The target is a host attachment protein from Thiothrix, or possibly one domain of it. The site lies mostly on loops, where the two ends of the chain come together. Every structure here is a model, and every effect on binding is computed from the modelled interface rather than measured.

Target sequence: MTIWIVVANATLARFFSAAPLNANAALIELEDKVHPSSRLHGRDLETDSPSRVFDSQGSGRHAVEPPTDIKEQQAEVFALELSNYLEDMRNANRYDKLYVMASPHFLGLLRGHFRQGVTDLLAETVDKDLTRHSVEEIRAHLPDFM

The starting design, a 66-residue minibinder: SQAERERTAKAIMALLSARIDEVPRLGNEAKARGEAGKEEQPRLRPELGMLQMLFDHHKAIAYPNQ

On the binder's first helix, I20 rests against target M1, D21 pairs with target K97, and P24, N28 and K31 meet the target's tail, D144 to M146. From the second helix, Q41 and R45 lean on target F145, while Q52, F55 and D56 gather around target M1. Further along, binder K59, Y63 and Q66 reach target N93.

Trial 1 combines G to V at position 27, N to M at position 28 and R to Q at position 45, and predicted affinity decreases sharply. All three original residues lie by target F145, with N28 also hydrogen bonding to the tail's backbone. Methionine cannot donate such bonds, but the variant has no reliable placement, so blame cannot be assigned.

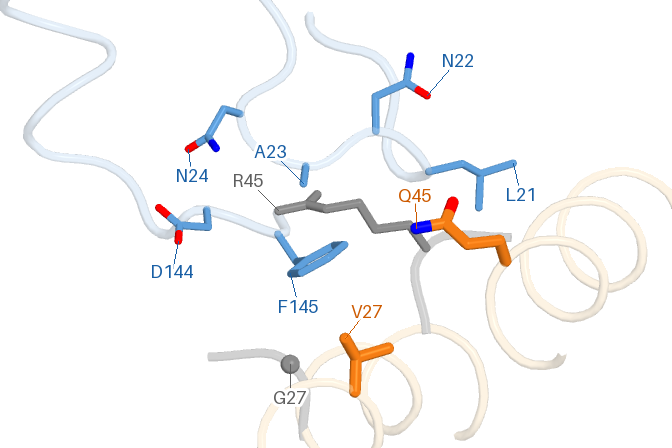
R to Q at position 45 and G to V at position 27 near target L21, D144 and F145, with old side chains gray, new ones orange and target residues blue. Dashes in these pictures mark polar contacts in a single prediction; the description keeps to bonds found in a majority of the models.

In trial 2, F to S at position 55 decreases predicted affinity. The ring lies against target M1 and D96, whereas serine makes no lasting contact, and binder Y63 slips off target N93. A new salt bridge from binder R45 to target D144 apparently cannot make up for the lost packing.

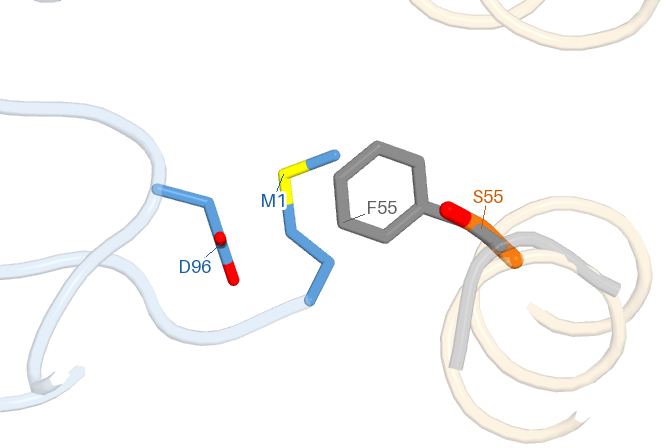
F to S at position 55, with target M1 and D96.

Trial 3 brings I to V at position 20, K to R at position 31 and F to L at position 55, with a large decrease in predicted affinity. Two side chains covering target M1 shrink, and the partner of target D144 changes shape. The complex is too uncertain to show which matters.

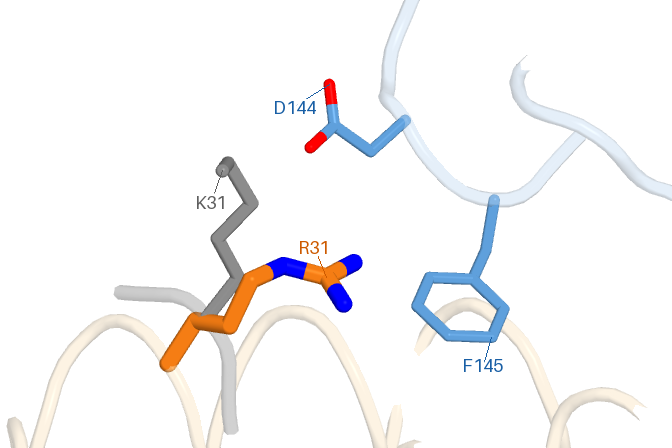
K to R at position 31, overlaid on the earlier pose beside target D144 and F145.

With N to Q at position 28 in trial 4, predicted affinity decreases. Asparagine bonds to the backbone of target D144 and F145, while glutamine only grazes target P143 and D144. Other contacts form along the tail, but binder K31 loses its packing there. The extra methylene probably carries the amide out of bonding position.

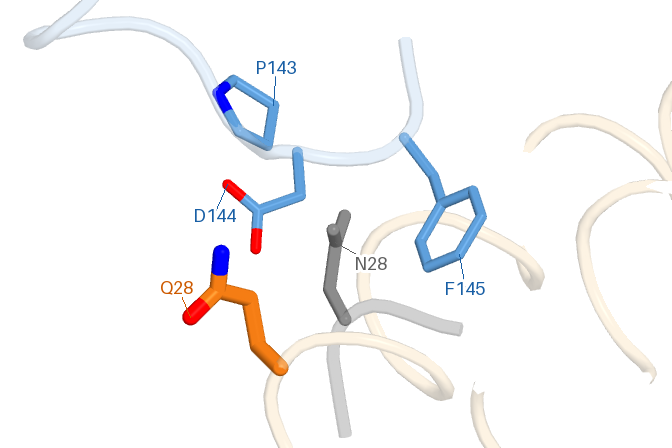
N to Q at position 28, with target P143, D144 and F145.

Trial 5 makes K to R at position 31, R to K at position 45 and F to L at position 55, and predicted affinity decreases steeply. No trustworthy arrangement replaces the old contacts with target D144, F145, M1 and D96. The two substitutions shared with trial 3 are suspects, though neither is isolated.

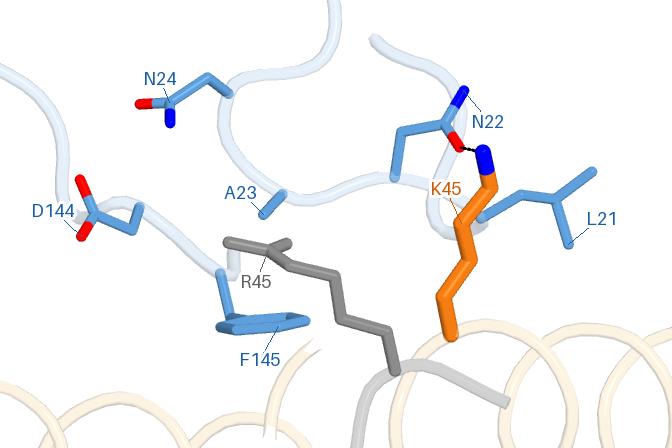
R to K at position 45, with target L21, A23, D144 and F145.

In trial 6, R to W at position 45 increases predicted affinity. Arginine lies against target F145 alone, while tryptophan also reaches target L21, A23 and D144. The broad, rigid indole seems to span the gap between that loop and the tail. This becomes the best design so far.

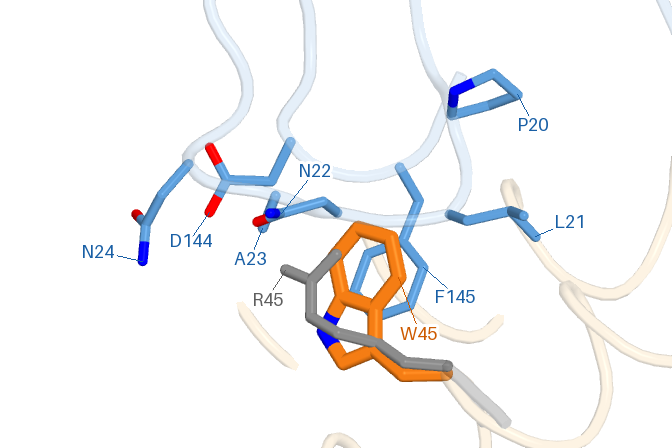
R to W at position 45, with target L21, A23, D144 and F145.

Trial 7 adds P to I at position 24, and predicted affinity increases, so I24 is carried forward. Both residues touch target F145 and M146, so the contacts alone do not explain the gain. Isoleucine may fit this nonpolar patch more closely, and removing proline may steady the helix.

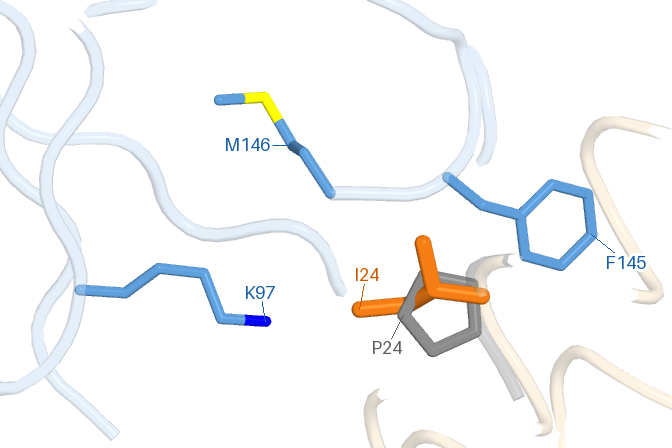
P to I at position 24, with target K97, F145 and M146.

Q to S at position 52, in trial 8, leaves predicted affinity about level. Glutamine, which by now rests on target P20, gives way to a hydroxyl bonded to the backbone of target M1. The trade looks even, and Q52 stays.

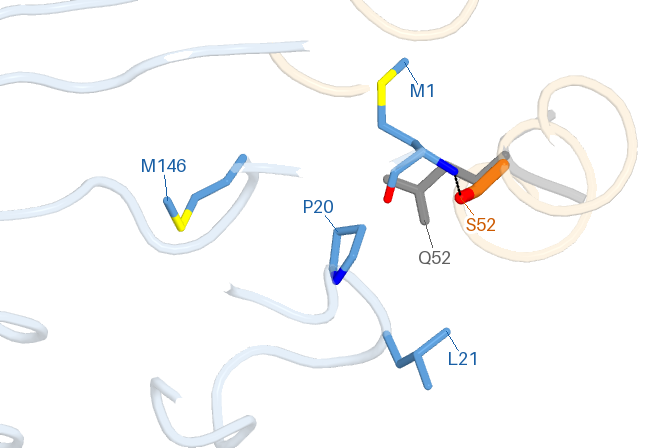
Q to S at position 52, with target M1 and P20.

Trial 9, E to D at position 35, makes no appreciable difference to predicted affinity and is not kept. Neither acid holds a contact with the target, which likely explains the indifference.

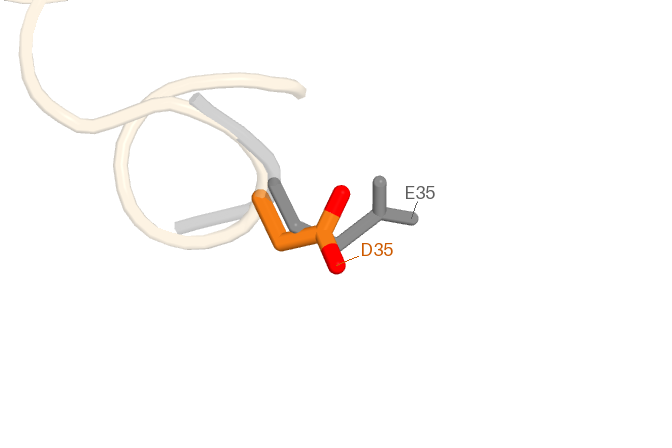
E to D at position 35, with no target residue near enough to draw.

With I to Y at position 24 in trial 10, predicted affinity decreases greatly. Isoleucine sits on target F145 and M146, but the tyrosine variant cannot be placed reliably. Since proline and isoleucine both fit, the long phenol side chain may simply be too big.

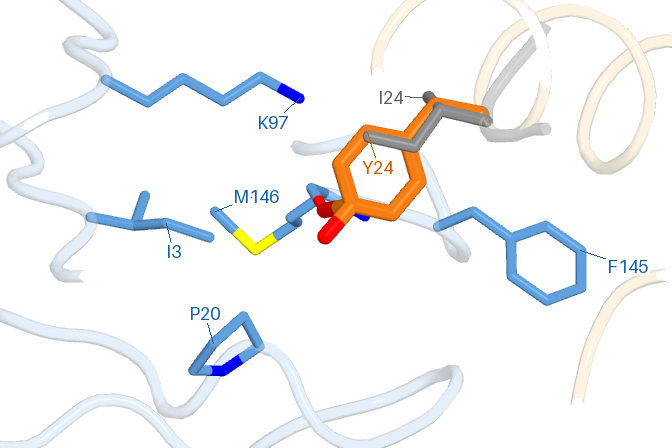
I to Y at position 24, with target K97, F145 and M146.

Trial 11 joins P to V at position 42, G to A at position 49 and Q to S at position 52, and predicted affinity increases. Alanine touches target L21 where glycine offered nothing, and serine again exchanges target P20 for the M1 backbone. Position 42 stays off the interface. Serine alone was neutral, which points to the other two or the combination, perhaps through added packing and a steadier helix. All three enter the best design so far.

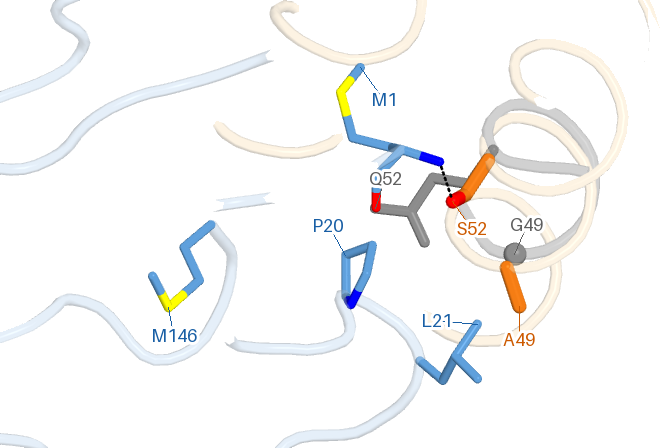
Q to S at position 52 and G to A at position 49, with target M1, P20 and L21.

In trial 12, K to L at position 59 causes a large decrease in predicted affinity. Lysine lies along target N93 and D96, bonding to the backbone of the first and forming a salt bridge with the second. Leucine can make neither polar link, plausibly why the model finds no settled complex.

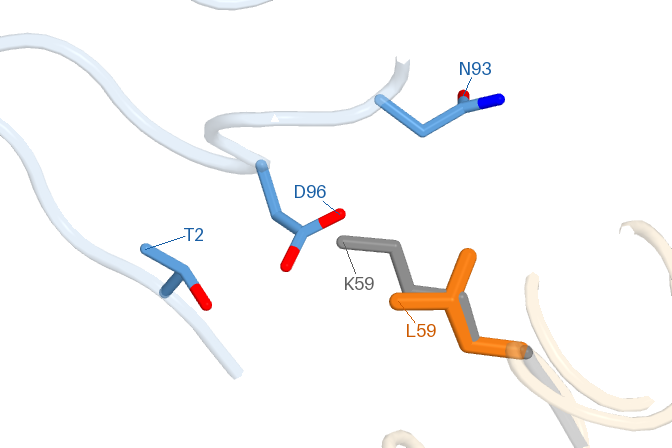
K to L at position 59, overlaid on the earlier pose beside target T2, N93 and D96.

Trial 13 makes I to P at position 24, W to R at position 45 and S to K at position 52, and predicted affinity decreases. Proline keeps the same partners, and lysine lies over target M1 while bonding to the backbone of target M146. Arginine pairs with target D144 but gives up target L21, N22 and A23, and binder D21 loses its salt bridge. Undoing two earlier gains probably accounts for the drop, leaving the effect of K52 unknown.

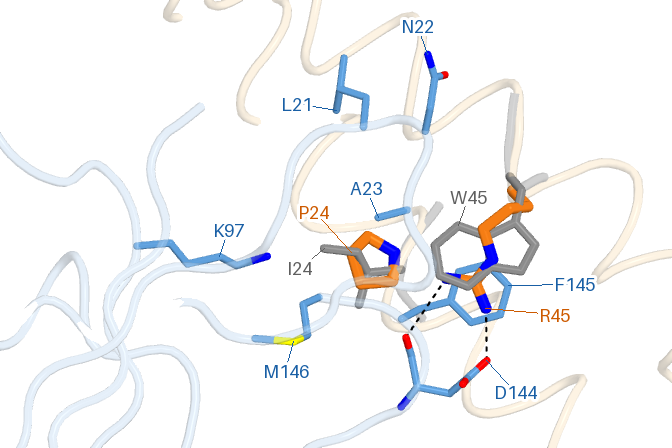
W to R at position 45 and I to P at position 24, with target L21, A23, D144, F145 and M146.

After Q to T at position 66 in trial 14, predicted affinity is essentially unchanged. Glutamine rests on and bonds to target N93, while threonine only brushes target A92 and N93. This contact at the chain's end seems to count for little, and Q66 remains.

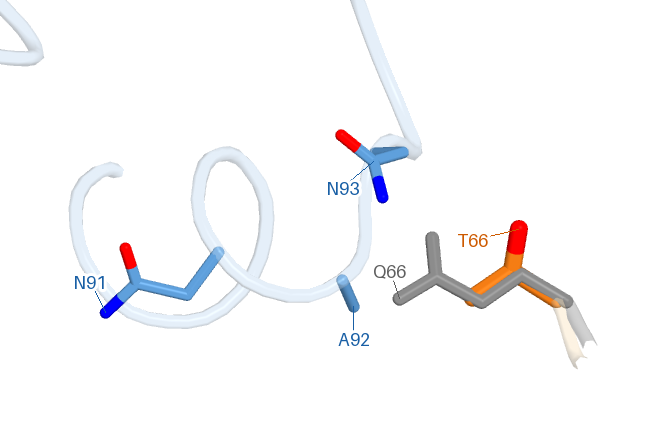
Q to T at position 66, with target N91, A92 and N93.

Trial 15 is I to E at position 20, and predicted affinity holds steady. Glutamate still lies against target M1, presumably through its methylenes, and binder S52 gains a backbone-to-backbone bond with that residue. The best design so far keeps I20.

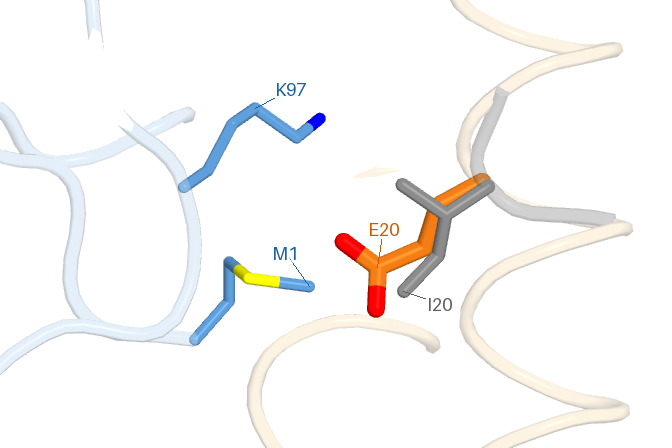
I to E at position 20, with target M1 and K97.

K to Y at position 31, in trial 16, sharply decreases predicted affinity. Lysine lies against target D144 and forms a salt bridge, whereas the variant has no dependable placement. Lost charge is a likely cause, though shape may matter too, since both combinations containing R31 also fared badly.

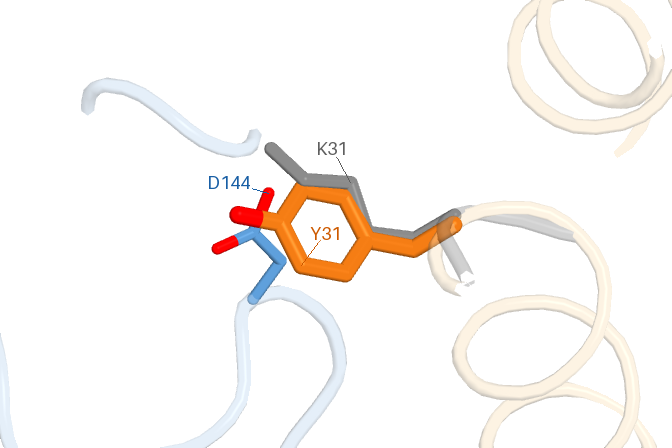
K to Y at position 31, overlaid on the earlier pose beside target D144.

Trial 17 combines S to D at position 52, D to Y at position 56 and Y to S at position 63, and predicted affinity decreases. D52 keeps the bond to the target M1 backbone and adds contact with target L21. Y56 loses its predecessor's bond to target M1, while S63 and K59 no longer pack against target N93. Together these losses appear to outweigh removing a negative charge near target D96.

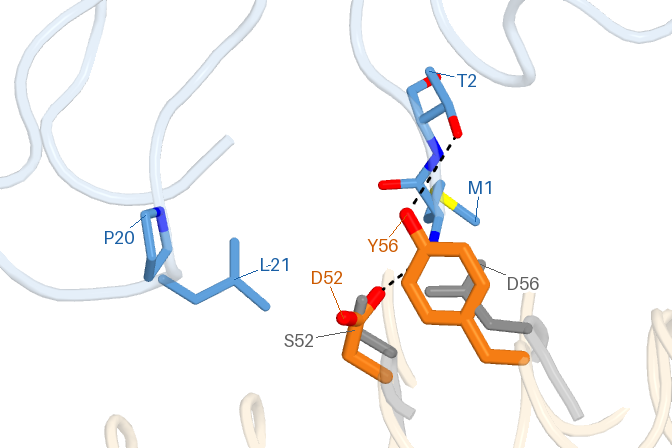
S to D at position 52 and D to Y at position 56, with target M1, T2, P20 and L21.

The best design overall comes from trial 11. It carries I24, V42, W45, A49 and S52, and its predicted affinity is far above that of the start, with a confidently modelled interface.

Its sequence: SQAERERTAKAIMALLSARIDEVIRLGNEAKARGEAGKEEQVRLWPELAMLSMLFDHHKAIAYPNQ

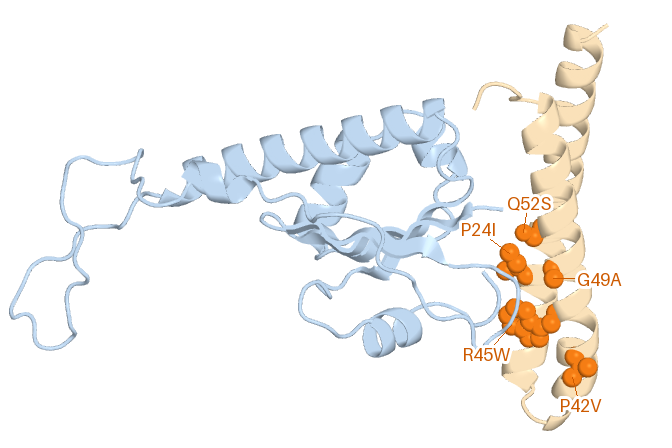
The whole final complex, with the target pale blue, the binder pale orange and side chains that differ from the start as orange spheres.

The predictions favor nonpolar packing around target F145 and the neighbouring loop: tryptophan at binder position 45, a medium aliphatic side chain at 24 and possibly alanine at 49. Around that they favor well-matched polar groups, with asparagine at 28 for the tail's backbone, lysine at 31 for target D144 and lysine at 59 for target N93 and D96. Target M1 is best served by phenylalanine at 55 and, less certainly, short hydrogen-bonding residues at 52 and 56. Binder positions 20, 35 and 66 tolerate the single substitutions tried. The changes to avoid are tyrosine at 24, a longer amide at 28, a small residue at 55 and an uncharged replacement for either lysine.